The target is a DNA polymerase beta domain-containing protein from Cyanophyceae.

Target sequence: MDLSSDILITRLREHAPIWSERFGVRSLRMFGSWARGTATPGSDVDLLVEFEGPATARRFYGLQLFLEDLLQQPIDLVTERALREELRSSVEADAITL

Starting nanobody, numbered sequentially along the chain: QVQLVESGGGLVQAGGSLRLSCAASGRSISRFNMGWFRQAPGKERESVAAIDGITGSTHYADSVKGRFTISRDNSKNTVYLQMNSLKPEDTAVYYCAAISPLSELSLFDPRYWGQGTQVTVSS

Folding the sequences together gives this model.
Amino acid sequence: MDLSSDILITRLREHAPIWSERFGVRSLRMFGSWARGTATPGSDVDLLVEFEGPATARRFYGLQLFLEDLLQQPIDLVTERALREELRSSVEADAITL
Amino acid sequence: QVQLVESGGGLVQAGGSLRLSCAASGRSISRFNMGWFRQAPGKERESVAAIDGITGSTHYADSVKGRFTISRDNSKNTVYLQMNSLKPEDTAVYYCAAISPLSELSLFDPRYWGQGTQVTVSS
Repeated sequence: MDLSSDILITRLREHAPIWSERFGVRSLRMFGSWARGTATPGSDVDLLVEFEGPATARRFYGLQLFLEDLLQQPIDLVTERALREELRSSVEADAITL
Repeated sequence: QVQLVESGGGLVQAGGSLRLSCAASGRSISRFNMGWFRQAPGKERESVAAIDGITGSTHYADSVKGRFTISRDNSKNTVYLQMNSLKPEDTAVYYCAAISPLSELSLFDPRYWGQGTQVTVSS
């Protein structure tokens, strides 16, 4: 698979009208190894999401399945609320707004 | 993908014990925080216990603290829930879940779920 961070970012941005409207996404950011350019093919795509309202199961898992299908990579999707406190500064340093 | 299969449920009298097992396949459980949830009839699914995939730190719901113990065996890719001093209120379908390692153990969004195993505690 010829994957790179640029390809993933491009695919995500091109489909932003779809995933943002369908699942009520206010903000989606990529971080971690893919954002730093250090990922391997088995690496999860780490995504930080904020929804326009409550993070219902329909929204959260619907988005996860959509993005896994879109990117053909395992997705580690986490909400702003659930993110571990000790990771917040490093995530802010890495994050790429989509 | 991670597949999670629970086993070990059944009928037990109050005061008794059960040990639930969750066999994982597809990916190593060490890549996740692992948790147990339960859902009683007509109730919302609630968290019971979680274990950090790297450090082994644990978290328990207040209602089960001191009675339930979560553990793991990475060599068998299996997570366990030892349930002691069972009460009728513990009657529920128990689900194993794989949780993002990026999430707080007390606030979490499971990525994968098992199909559940029934635990019934008779009075």

All structures here are predictions, and every effect on binding is computed from them rather than measured.

## Position 33

What happens if the binder's CDR1 takes the mutation Asn33Asp? Predicted affinity is lower, and the starting design remains the incumbent. Asn33 only grazes target Arg84, and a negative charge might seem a natural partner for that arginine. Yet the variant has no reliable pose, so its contacts cannot explain the loss.

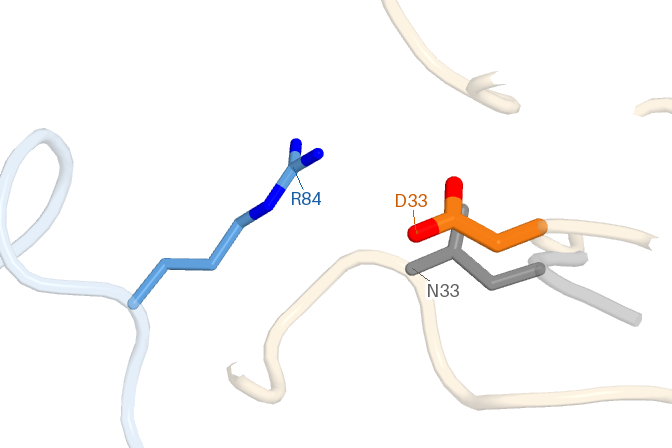
Asn33Asp beside target Arg84, with the old side chain gray, the new one orange and the target blue. The close-ups each come from a single predicted structure, whose polar contacts are dashed; the text follows the consensus of the predictions, so the two can differ.

## Positions 103 and 107

How does CDR3 respond to Ser103Val + Leu107Phe? The pair is expected to help, and this variant becomes the incumbent. Val103 keeps the serine's backbone hydrogen bond to target Arg84 and adds packing against Val78 and Ala82. Phe107 rests on target Ala82, which the leucine hardly reached. Both plausibly bury more nonpolar surface, though we cannot divide the credit.

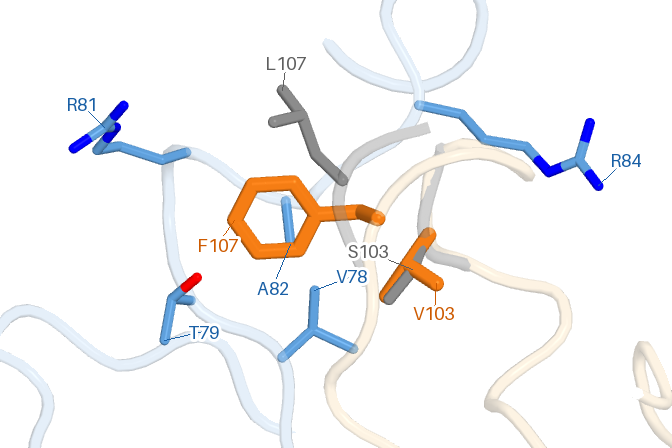
Ser103Val + Leu107Phe near target Val78, Arg81, Ala82 and Arg84.

## Positions 27, 33, 104 and 107

What about Arg27Gly + Asn33Phe + Glu104Gly + Phe107His? This variant is far inferior by the score and is dropped. It has no dependable pose, so we know only what is put at risk: Arg27's salt bridge with target Asp44, Glu104's contacts around target Ala82, Arg84 and Glu85, and Phe107's packing on Ala82. No single mutation can be blamed.

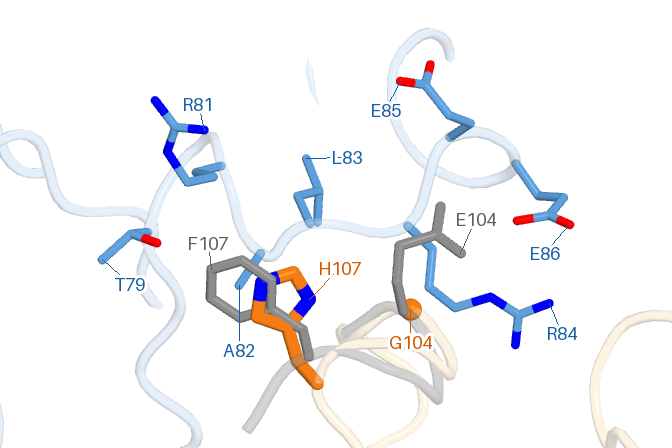
Glu104Gly + Phe107His beside target residues Arg81 to Glu86.

## Position 109

What does Asp109Ile do in CDR3? Predicted affinity is much higher, and the mutation is kept. The aspartate lies against target Phe60, whereas isoleucine reaches both Phe60 and Tyr61. Binder Trp113, in the framework, also gains a hydrogen bond to Tyr61. This aromatic face of a target helix probably suits a hydrocarbon better than a charge, which is costly to strip of water.

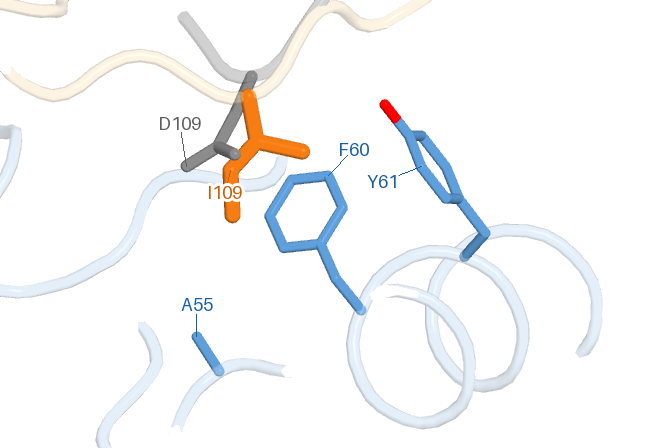
Asp109Ile beside target Ala55, Phe60 and Tyr61.

## Positions 32, 101, 104 and 107

Where does Phe32Tyr + Pro101Leu + Glu104Gln + Phe107Tyr leave us? The variant is superior by the score, and all four mutations carry forward. Gln104 removes a negative charge near target Glu86, keeps the backbone bond with Ala82 and trades contacts with Arg84 and Glu85 for a hydrogen bond to Arg81's backbone.

Binder residue 32 still has no lasting contact, 101 keeps its backbone bond to target Arg84, and 107 still lies on Arg81 and Ala82. Binder Arg27 and Asn33 gain hydrogen bonds to target Gly42's backbone and Arg84, respectively. Relief of repulsion may contribute, but no mutation is isolated.

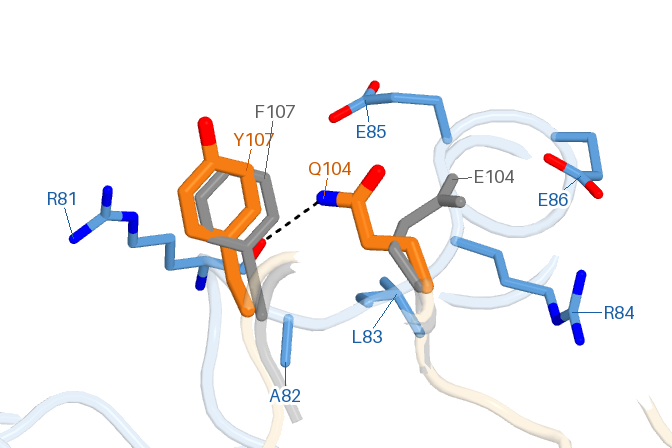
Glu104Gln + Phe107Tyr beside target Arg81, Ala82, Arg84 and Glu86.

## Positions 100 and 102

What follows from Ser100Phe + Leu102Gln? The pair is expected to hurt badly and is discarded. In the incumbent, Ser100 hydrogen-bonds to target Asp76, while Leu102 nestles among target Phe31, Asp46, Asp76, Val78 and Leu87. The variant has no trustworthy pose. Replacing a small donor with a ring could be responsible, as could putting an amide in a partly hydrophobic pocket.

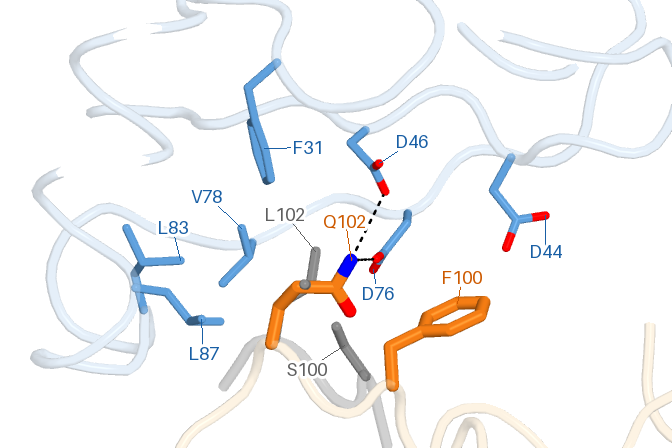
Ser100Phe + Leu102Gln near target Phe31, Asp46, Asp76, Val78 and Leu87.

## A ring at 109

How does Ile109Phe compare? Predicted affinity is higher, giving us a new incumbent. Phenylalanine retains target Phe60 and Tyr61 and extends to Ala55, Thr56 and Ala57. That wider coverage apparently outweighs two losses: binder Leu102's contact with target Asp46, and binder Arg111's backbone hydrogen bond to target Gln64.

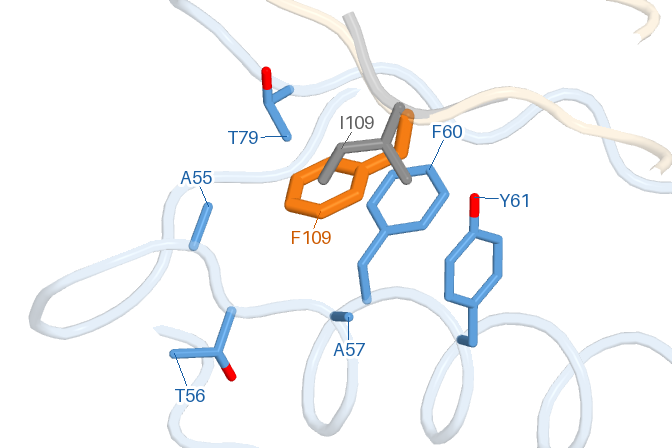
Ile109Phe beside target Ala55, Thr56, Ala57, Phe60 and Tyr61.

## Valine at 109

And Phe109Val? It is far inferior by the score, so phenylalanine stays. Of the ring's target partners, valine reaches only Phe60, and a new contact between binder Gln104 and target Arg84 does not compensate. Being hydrophobic seems insufficient here without the reach to cover the patch.

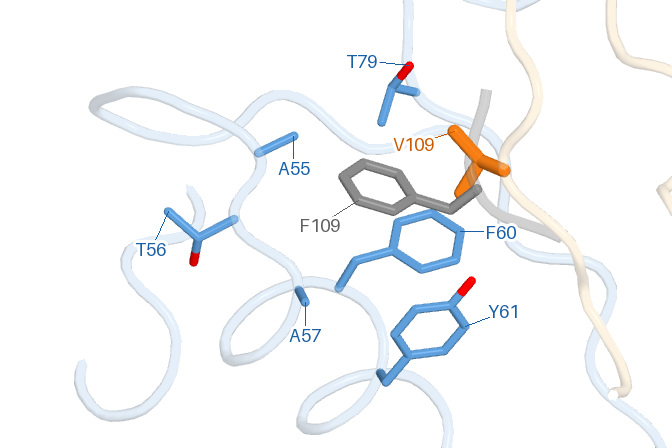
Phe109Val beside target Ala55, Thr56, Ala57, Phe60 and Tyr61.

## Position 103

What does one more carbon do, in Val103Ile? It is expected to hurt, and Val103 is retained. Both residues touch target Val78 and Ala82 and make the backbone bond to Arg84. The contacts do not explain the difference, though a snug site is one possibility.

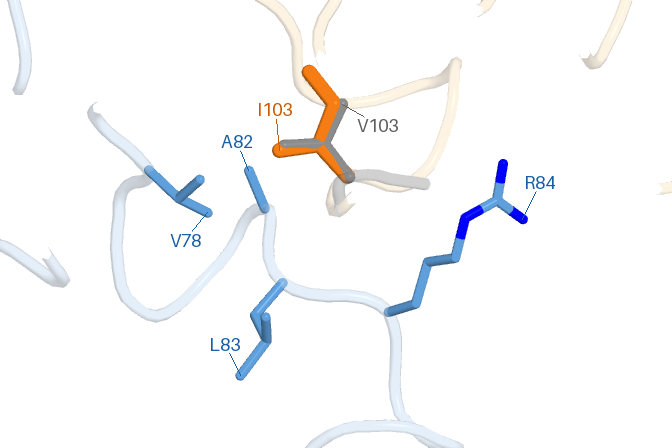
Val103Ile beside target Val78, Ala82 and Arg84.

## Position 111

How does the charge-preserving Arg111Lys fare in CDR3? Predicted affinity is lower, and arginine stays. Lysine keeps the salt bridge with target Asp44 and the hydrogen bond to Ile75's backbone, but loses the packing against Asp76. Arginine's broad, flat guanidinium group probably supplies a fit that charge alone cannot.

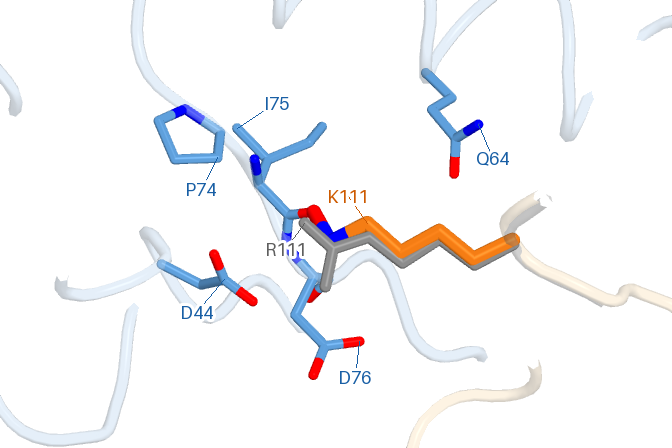
Arg111Lys beside target Asp44, Ile75 and Asp76.

## Positions 103 and 109

What should we make of Val103Pro + Phe109Glu? The pair is expected to hurt severely and is set aside. No convincing pose emerges, so we must reason from the incumbent. Proline would constrain the binder's backbone where it bonds to target Arg84, and glutamate would bring a charge to target Phe60 and Tyr61. Either could be costly.

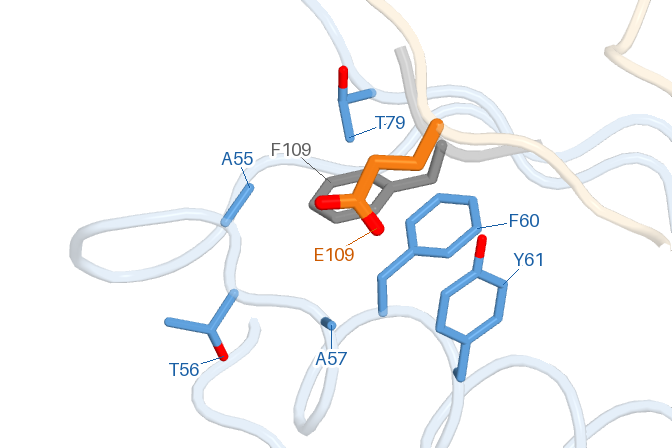
Phe109Glu, with the variant laid onto the incumbent's pose, near target Ala57, Phe60 and Tyr61.

## Positions 107 and 110

What comes of Tyr107Gln + Pro110Thr? Predicted affinity is much lower, and the incumbent stands. Gln107 has no persistent contact where tyrosine lay against target Arg81. Thr110 merely brushes target Tyr61, to which proline made a backbone hydrogen bond.

Binder Phe109 gains target Val78 and Ala82, but Leu102 loses target Leu87, and Gln104 loses its bonds to target Arg81 and Ala82. This spread suggests that one or both original residues help hold CDR3 in place.

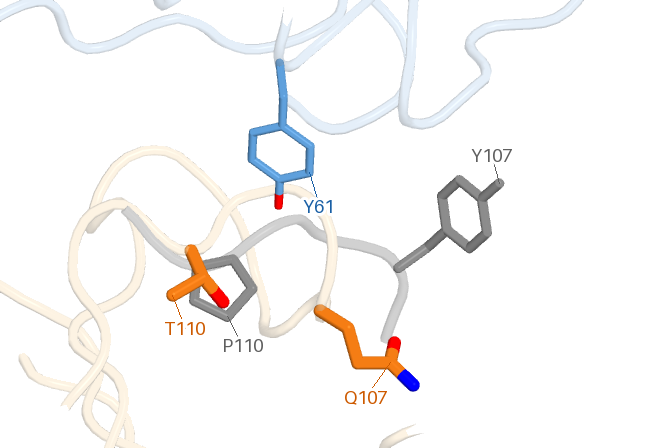
Tyr107Gln + Pro110Thr near target Tyr61, with the old binder laid onto the new pose.

## Positions 101 and 109

What is the effect of Leu101Ala + Phe109Glu? The variant is greatly inferior by the score and is not kept. Ala101 preserves the backbone bond to target Arg84, but Glu109 holds none of the ring's contacts, and the pose shifts.

New contacts, including a salt bridge from binder Arg31 to target Asp44, come at the expense of hydrogen bonds from binder Arg27, Val103 and Gln104. Losing Phe109 is the likelier cause, given the valine result, although alanine may contribute.

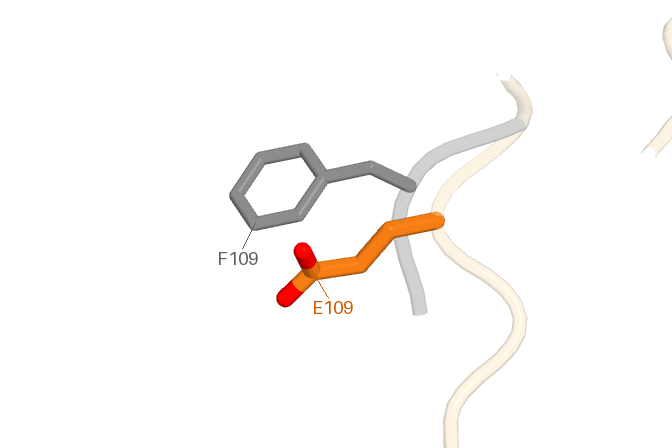
Phe109Glu, with the old binder laid onto the new pose and no target residue close enough to draw.

## Proline at 109

What about Phe109Pro? It is expected to hurt, so Phe109 remains. Proline touches target Phe60 and Tyr61 but misses Ala55 to Ala57. Binder Phe108 gains target Phe60, Val78 and Ala82, while binder Gln104 loses its bonds to Arg81 and Ala82 and Tyr107 leaves Arg81. Keeping Tyr61, with help from Phe108, may explain why proline costs less than valine.

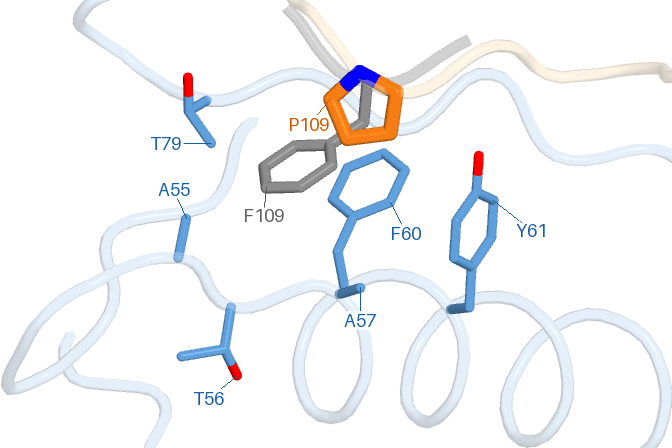
Phe109Pro beside target Ala55, Thr56, Ala57, Phe60 and Tyr61.

## Position 27

What does Arg27His do in CDR1? Predicted affinity is essentially unchanged, and the incumbent keeps its place. Arginine forms a salt bridge with target Asp44 and a hydrogen bond to Gly42's backbone, while histidine makes no stable contact. Those interactions apparently add little, perhaps because water competes for them.

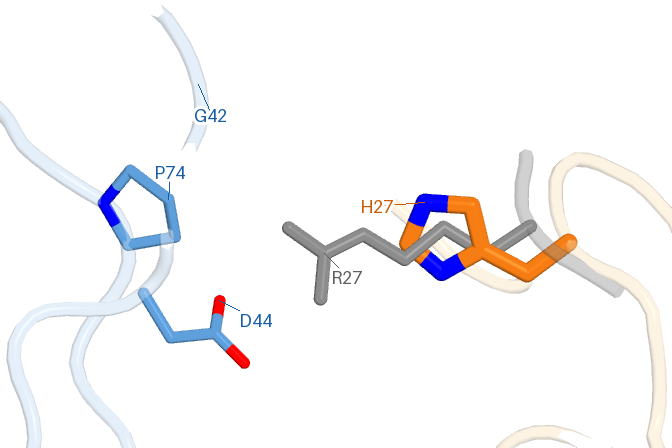
Arg27His near target Gly42, Asp44 and Pro74.

## Tyrosine at 101

How is Leu101Tyr received? Predicted affinity is far lower, and leucine is retained. The backbone bond to target Arg84 survives, but binder Tyr107 loses its packing on target Arg81. The ring may disturb the loop, though the contacts hardly account for so large a drop.

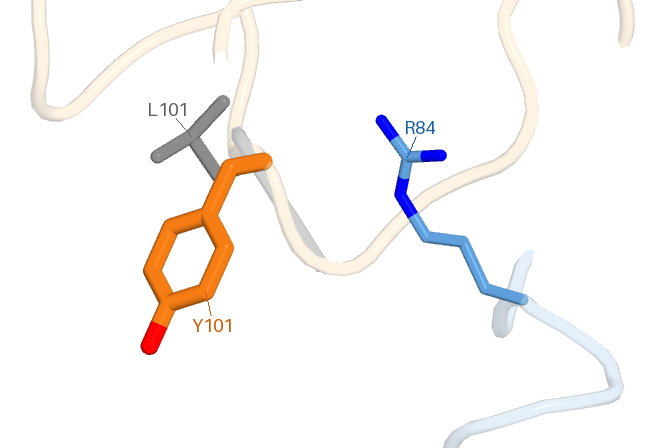
Leu101Tyr beside target Arg84.

## Phenylalanine at 101

And Leu101Phe, the same ring without its hydroxyl? It is inferior by the score, though less so than tyrosine, and is not adopted. The backbone bond again persists, but binder Asn33 loses its hydrogen bond to target Arg84. Neither ring gains a contact and each costs one elsewhere, suggesting that aromatic bulk fits poorly here.

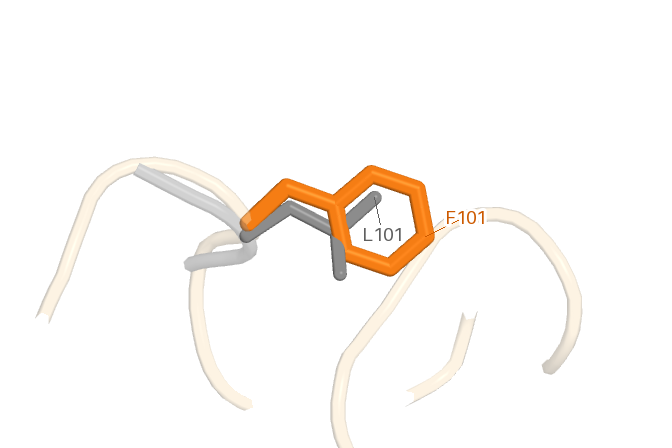
Leu101Phe, with no target residue close enough to draw.

## What does this target want?

The best design carries Phe32Tyr + Pro101Leu + Ser103Val + Glu104Gln + Leu107Tyr + Asp109Phe. Its modelled interface is confident, and its predicted affinity is much higher than the starting design's.

Final sequence: QVQLVESGGGLVQAGGSLRLSCAASGRSISRYNMGWFRQAPGKERESVAAIDGITGSTHYADSVKGRFTISRDNSKNTVYLQMNSLKPEDTAVYYCAAISLLVQLSYFFPRYWGQGTQVTVSS

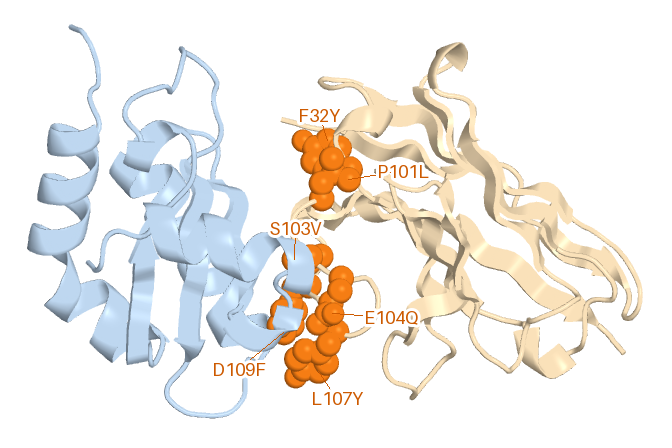
The final complex, with the target pale blue, the binder pale orange and side chains that differ from the start as orange spheres.

The predictions favor an interface carried by CDR3. The clearest preference is for a large hydrophobic side chain at binder position 109, with phenylalanine the best tried, covering target Ala55 to Ala57, Phe60 and Tyr61. They also favor valine at 103 against target Val78 and Ala82, arginine at 111 beside target Asp44 and Asp76, and leucine over aromatics at 101. The backbone of binder residues 101 to 104 bonds to target Ala82 and Arg84.

Other binder preferences rest on combined mutations and are less certain: a small donor at 100 for target Asp76, leucine at 102 for the pocket by target Phe31 and Leu87, neutral glutamine at 104, an aromatic at 107 against target Arg81, and proline at 110. Binder Arg27 appears replaceable.

The predictions argue against small or acidic residues at 109, aromatic rings at 101, aspartate at 33, and even the conservative swaps to isoleucine at 103 and lysine at 111.